Mutating a nanobody against the nicking enzyme V.NaeI

The starting design is a nanobody (VHH) that settles into no reliable position on its target, the type II nicking enzyme V.NaeI (Vsr) from Lentzea aerocolonigenes. All structures and binding effects here are computed, not measured.

Target sequence: MSDKSSRAAARARAHASGTYPAPLNAGRSRNMQANRRSGTKPEAALRSALFKLGYRYRKDFLLRLGDGVKVKPDIVFTARKVAVFIDGCFWHVCPDHGRQPTTNEWYWSPKLRRNVERDRTVNQSLTNAGWRVLRVWEHEELQDAVAAVVDTLHHLEHGFDTSAED

Starting design: DVQLVESGGGLVQAGGSLRLSCAASGFTFDDYAMYWGRQAPGKGREWVSDISTSGGSTYYASSVKGRFTISRDNAKNTLYLQMNNLKPEDTALYYCAKEVYYDSSGFEDYWGQGTQVTVSS

Folding the sequences together gives this model.
């Protein structure tokens, strides 16, 4: 199977669902994964950036969706019912980085396959409960992740570009 | 308080069988997916098998598929692992785990202390 074709298809499906935003630009500044390596977790970087922009949200907020589904998004906007996950490339088998663990594959492959299936069902459960779900890969540029969150919040309110000066 | 108590481990010759049990208390057992993991000497933690809340869906690591069977009895708050055709490579501390919630790292869970399985050749 073609890696390029397979990844393009996976990205297109995620983008079409409104779950993973399209990248804004290539070659932008350091990504959220780099922040993790410096001792700053990707979710902390995104939270800090959003907080500095004036957004207020919940972290560590447990959502009970019925049918036994319990989710704890990295960022929750309760009033607007927006749930944001920052998916680890390894844990959620991202199209670009998550294809093959290099060690302990016997442990990780079955768990990773299960996580991919749960990602789909969790997204559906959240949507069924009236939540807008945004999933952002940890490898995404921080600026792109911030823009995706801001765009999602503004589209729910106004349906226009998020620029303050149109 | 959540408690998960594993039992049924021991020493067995290669090709033999063991049945592990995990007695659960301190939570509503049938509200949670459960799983077995193991840790062999000098290796990291390894997921072995998991089971849905009702027991209707089961999943296995490739290294154990066809040899191990996970099951649960929700009336007795007990999780089981039937292990057949055991190999020396199955030697490990086996522990059961409760899935607590789903997040960006997959599943958050709580682990029991484990029961030792030793397979001699």
């Amino acid at each position: 199977m073609s890696d390029k074709s397979s990844r393009a298809a996976a990205r297109a499906r995620a983008h079409a669902s409104g779950t993973y935003p399209a990248p804004l630009n290539a070659g932008r500044s350091r990504n959220m994964q780099a922040n993790r390596r410096s001792g700053t977790k990707p979710e902390a970087a995104l939270r800090s950036a959003l907080f500095k922009l004036g957004y207020r949200y919940r972290k560590d907020f447990l959502l009970r969706l019925g049918d036994g589904v319990k989710v704890k998004p990295d960022i929750v906007f309760t009033a607007r019912k927006v749930a944001v996950f920052i998916d680890g490339c390894f844990w959620h088998v991202c199209p670009d980085h998550g294809r093959q663990p290099t060690t302990n594959e016997w442990y990780w492959s079955p768990k990773l396959r299960r996580n991919v299936e749960r990602d789909r069902t969790v997204n559906q459960s959240l949507t069924n409960a009236g939540w807008r779900v945004l999933r952002v890969w940890e490898h995404e540029e921080l600026q792109d992740a911030v823009a995706a969150v801001v765009d999602t919040l503004h589209h729910l309110e106004h349906g226009f570009d998020t620029s303050a000066e149109d | 308080d959540v408690q998960l108590v594993e039992s049924g481990g021991g020493l067995v010759q290669a090709g033999g069988s063991l049945r592990l049990s995990c007695a659960a208390s301190g939570f509503t057992f049938d509200d949670y997916a459960m799983y077995w993991g193991r840790q062999a000497p000098g290796k990291g933690r390894e997921w072995v098998s998991d089971i849905s809340t009702s027991g209707g869906s089961t999943y296995y690591a490739s290294s154990v598929k066809g040899r191990f069977t996970i099951s649960r009895d929700n009336a007795k708050n007990t999780l089981y692992l039937q292990m057949n055709n055991l190999k020396p490579e199955d030697t490990a501390l086996y522990y059961c785990a409760k899935e607590v919630y789903y997040d960006s790292s997959g599943f958050e869970d709580y682990w029991g202390q484990g029961t030792q399985v030793t397979v001699s050749s």

Residues are numbered sequentially along each chain, not by an antibody scheme. Every mutation is in the binder and is made on the baseline, the best design so far.

1. For the design with Y to D at position 32 and A to Y at position 33, predicted affinity stays just as poor. Moving the tyrosine along CDR1 and adding an acid yields no dependable pose, so the start remains the baseline.

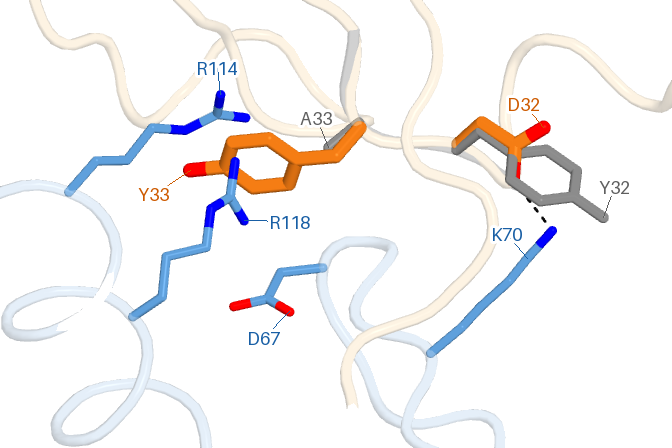
Y to D at position 32 and A to Y at position 33 (old side chains gray, new orange, old binder laid onto the new pose), with target D67, K70, R114 and R118 in blue. Dashes in these pictures mark polar contacts in a single prediction; some don't hold up in repeat predictions, and the text doesn't count them.

2. Evaluated T to Y at position 53. Predicted verdict: neutral. An aromatic ring in CDR2 is not enough to settle the binder, and the baseline stands.

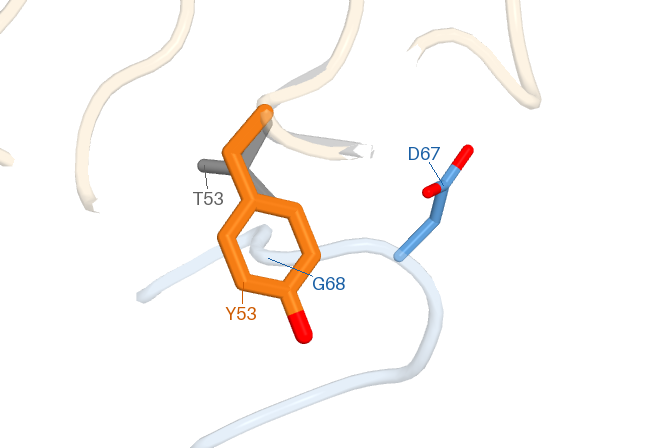
T to Y at position 53, with target D67 and G68.

3. For the binder carrying A to Y at position 33 alone, modelled association is on par with the poor baseline. Its placement remains uncertain, leaving no contacts to interpret, and the mutation is dropped.

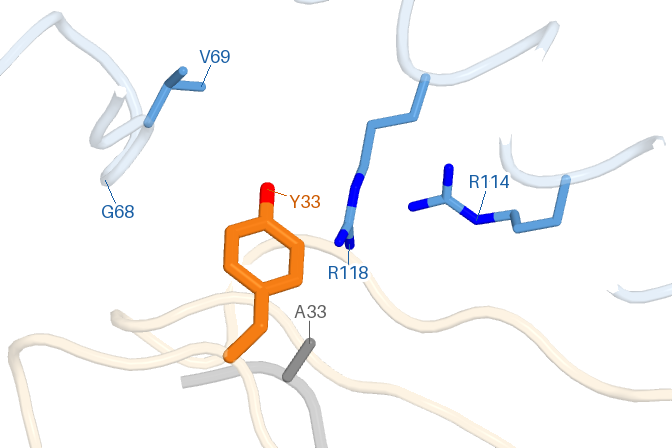
A to Y at position 33, with target G68, V69, R114 and R118.

4. For D to E at position 31, A to Y at position 33 and E to D at position 99, the computed effect on binding is strongly favorable. A defined pose appears. In CDR1, E31 forms salt bridges with the target's strand residues R64 and K70, while Y33 lies against its helical R114, E117 and R118 and hydrogen-bonds to E117. In CDR3, D99 pairs with target K111, R114 and R118. Both acid swaps preserve charge, so side-chain reach may be what matters. Y33 was insufficient alone, but the individual contributions cannot be separated. This becomes the baseline.

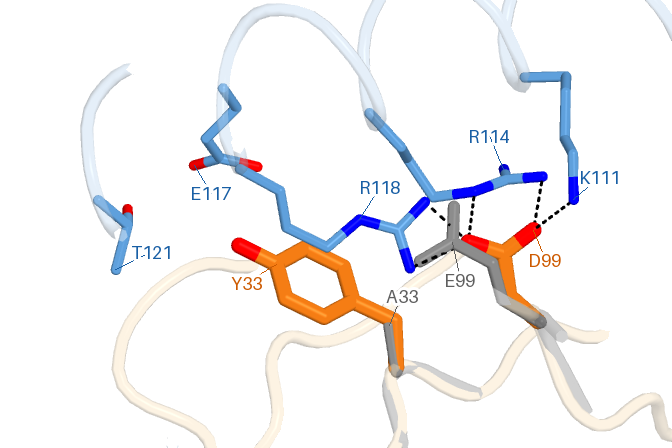
E to D at position 99 and A to Y at position 33, with target K111, R114, E117 and R118.

5. With Y to W at position 35, D to W at position 99, Y to K at position 101 and S to H at position 104, one would expect much weaker binding. The binder sits differently. W99 touches target K111 and R114 but cannot form the aspartate's salt bridges. K101 gives up the tyrosine's packing and its hydrogen bonds to target D119 and R135, landing near the like-charged target K72. W35 leaves target R114 for Y20, W106 and Y107, and H104 loses a hydrogen bond to target D74. A poorer charge match probably contributes. The baseline is kept.

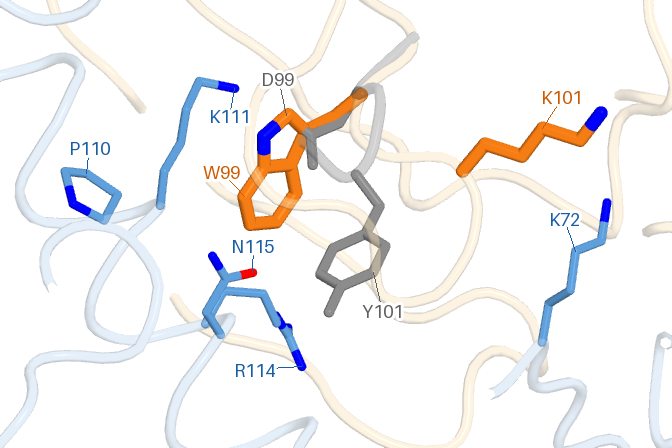
Y to K at position 101 and D to W at position 99, with target K72, K111 and R114.

6. For the design with D to Q at position 30, D to Y at position 99 and D to Q at position 109, predicted affinity declines sharply. No reliable pose survives. D30 had no lasting partner, but D99 paired with the target's basic helix, and D109 in CDR3 bonded to target Y20, Y107 and K111. Neutralizing these CDR3 acids is a plausible cause, though neither is tested alone. Nothing carries forward.

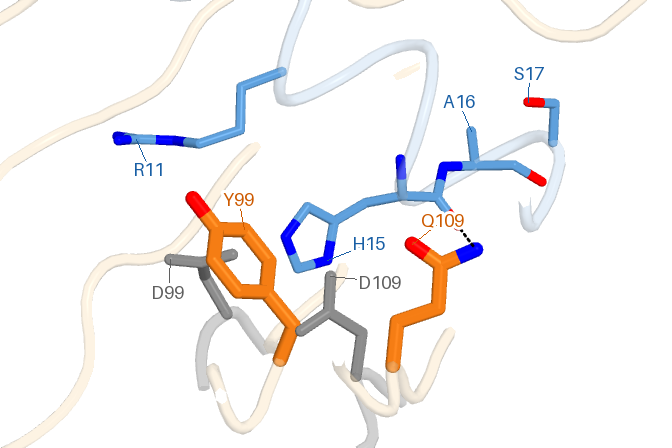
D to Q at position 109 and D to Y at position 99, with target R11, H15, A16 and S17.

7. Evaluated D to S at position 30, T to W at position 53, A to V at position 97, V to T at position 100 and F to T at position 107. Predicted verdict: gain. Where T53 had no regular contact, W53 rests on target G68, V69, R118 and T121. T100 keeps the backbone hydrogen bond to target K111 and adds one through its hydroxyl. S30 only grazes target G68, and V97 and T107 stay off the interface. As the pose shifts, framework W47 meets target W106, while framework W111 leaves target P21. The added packing and hydrogen bonding may explain the gain, and all five mutations enter the baseline.

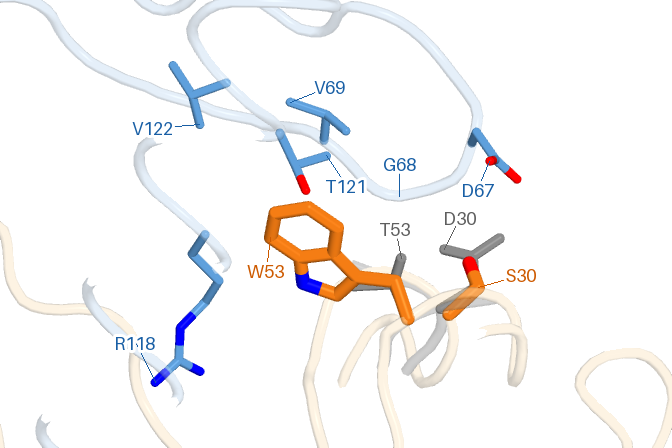
T to W at position 53 and D to S at position 30, with target G68, V69, R118 and T121.

8. For the binder carrying W to Y at position 53, T to E at position 107 and E to F at position 108, modelled association is about level with the baseline. Y53 keeps the packing on target G68, V69 and R118 but loses T121. In a shifted pose, F108 in CDR3 leans on target Y20 and E107 brushes it, with no evident net benefit. The baseline stands.

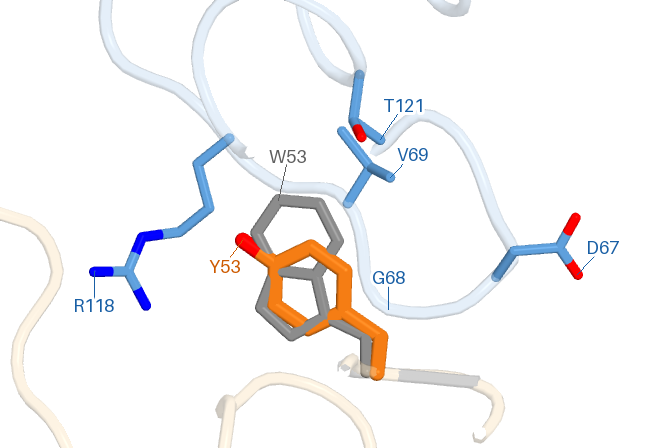
W to Y at position 53, old binder laid onto the new pose, with target G68, V69, R118 and T121.

9. For W to Y at position 53 and S to R at position 104, the computed effect on binding is essentially null. Y53 again loses target T121. S104 has no persistent partner in this baseline, whereas R104 forms salt bridges with target E43 and D74 and hydrogen-bonds to the backbone of I86. The contacts do not explain why this brings no gain. Neither mutation is kept.

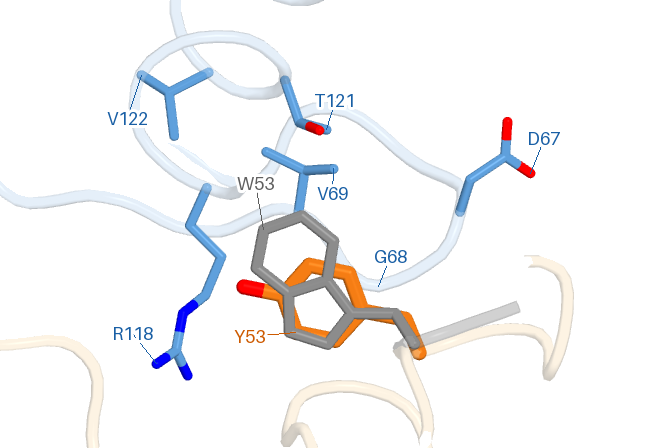
W to Y at position 53, with target G68, V69, R118, T121 and V122.

10. With W to Y at position 53 and E to F at position 108, one would expect binding about as tight as the baseline's. Y53 packs as before, suggesting that the smaller ring covers the useful surface. F108 finds no stable partner this time, so its earlier contact with target Y20 looks incidental. The baseline is unchanged.

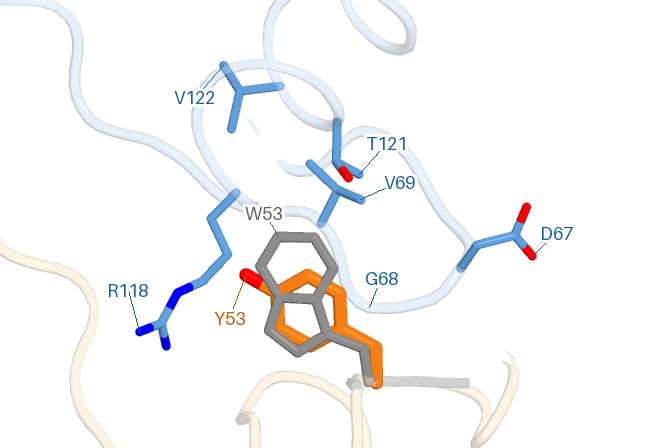
W to Y at position 53, with target D67, G68, V69 and R118.

11. For the design with Y to E at position 33, S to Y at position 57 and Y to L at position 102, predicted affinity declines steeply. E33 gains salt bridges to target R114 and R118, but positions 33 and 57 (CDR2) both lose their hydrogen bonds to target E117. L102 in CDR3 leaves target W91 for V71 and K72. The pose shifts, and binder E31 trades its salt bridges with R64 and K70 for K72. The new charge pairs apparently cannot make up for what is lost, and the design is set aside.

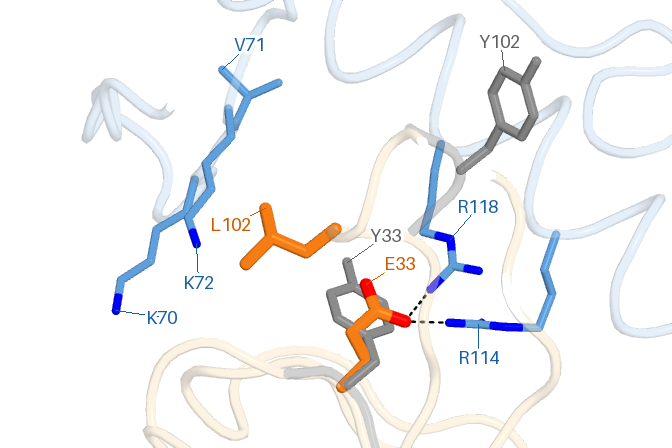
Y to E at position 33 and Y to L at position 102, with target V71, K72, R114 and R118.

12. Evaluated W to Y at position 53, T to E at position 100, Y to H at position 102 and E to L at position 108. Predicted verdict: slight gain. Y53 covers target G68, V69 and R118, and E100 retains only the backbone hydrogen bond to target K111. H102 merely skims target W91 and N115, where the tyrosine lay against W91, and L108 makes no lasting contact. The pose shifts, but these sparser contacts do not account for the improvement. All four mutations join the baseline.

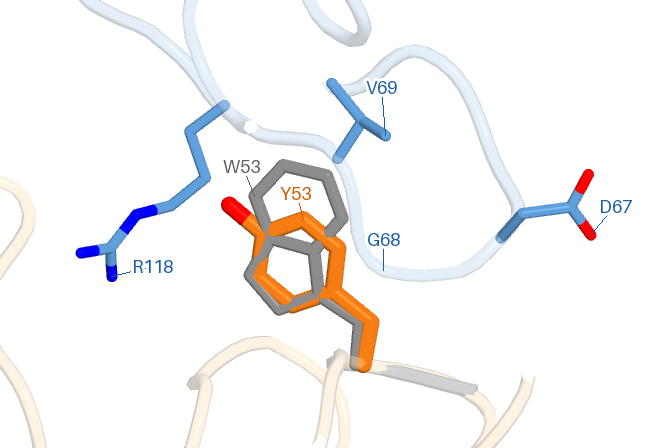
W to Y at position 53, old binder laid onto the new pose, with target D67, G68, V69 and R118.

13. For the binder carrying E to Y at position 31, Y to D at position 101 and Y to L at position 110, modelled association is disfavored relative to the baseline. Y31 still reaches target R64 and K70, but without salt bridges. D101 pairs with target K70 and R118, giving up the tyrosine's contacts with N115, D119 and V122. Position 110, previously free, now touches target A10, and in the shifted pose binder Y33 lets go of target E117. As in design 11, an acid seems a poor substitute for a well-seated tyrosine, although the other mutations may share the blame. The baseline stays.

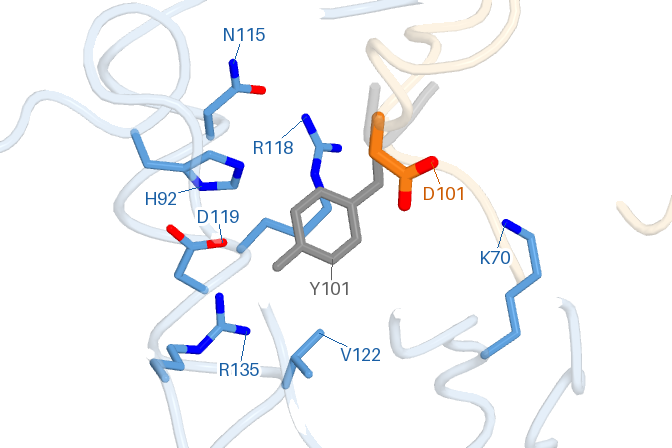
Y to D at position 101, with target K70, N115, R118, D119 and V122.

14. For E to T at position 100, the computed effect on binding is about null. Threonine restores the side-chain hydrogen bond to target K111 and, as the pose shifts, adds a backbone bond to target R118. Valine, threonine and glutamate all keep the backbone bond to K111, which suggests that the side chain here matters little. The baseline is retained.

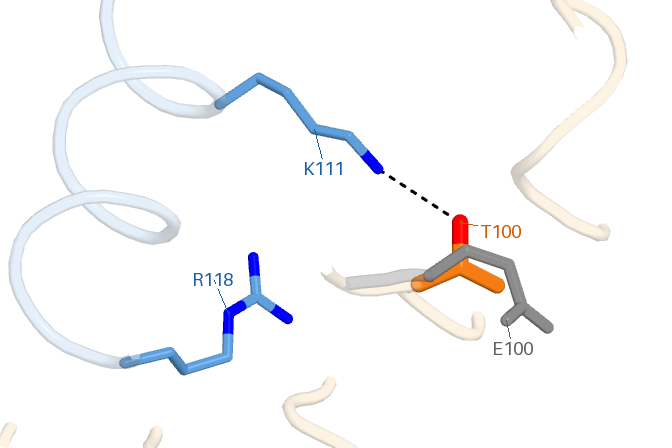
E to T at position 100, with target K111 and R118.

Design 12 is the best overall and is predicted to bind far better than the start, with moderate confidence in its modelled interface. It carries S30, E31, Y33, Y53, V97, D99, E100, H102, T107 and L108.

Final design: DVQLVESGGGLVQAGGSLRLSCAASGFTFSEYYMYWGRQAPGKGREWVSDISYSGGSTYYASSVKGRFTISRDNAKNTLYLQMNNLKPEDTALYYCVKDEYHDSSGTLDYWGQGTQVTVSS

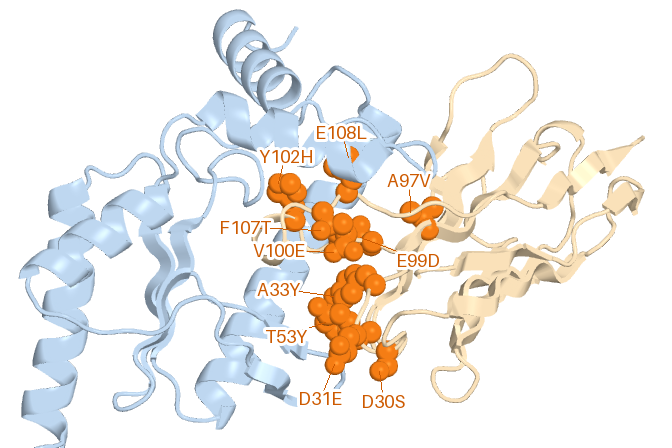
The final complex, with the target pale blue, the binder pale orange and the side chains that differ from the start as orange spheres.

The predictions favor a binder that meets the target's helical face from K111 to V122 with both acids and aromatic rings. On the binder, D99 pairs with target K111, R114 and R118, supported by D50 at R113 and R114 and by D109 at K111, while E31 reaches the strand residues R64 and K70. Tyrosines suit positions 33 and 101, where they pack along the helix and hydrogen-bond to target E117 and D119, respectively. Binder S57 and Y59 also bond to E117. Either tyrosine or tryptophan serves at position 53, and framework R45, W47 and W111 gather around target W106.

Positions 100 and 108 appear tolerant, and extra salt bridges from position 104 bring no evident benefit. The predictions disfavor designs that replace the acids at 31, 99 or 109, exchange the tyrosines at 33 or 101 for charged residues, or put a bulky ring at 57, though each of these warnings comes from mutations made in combination.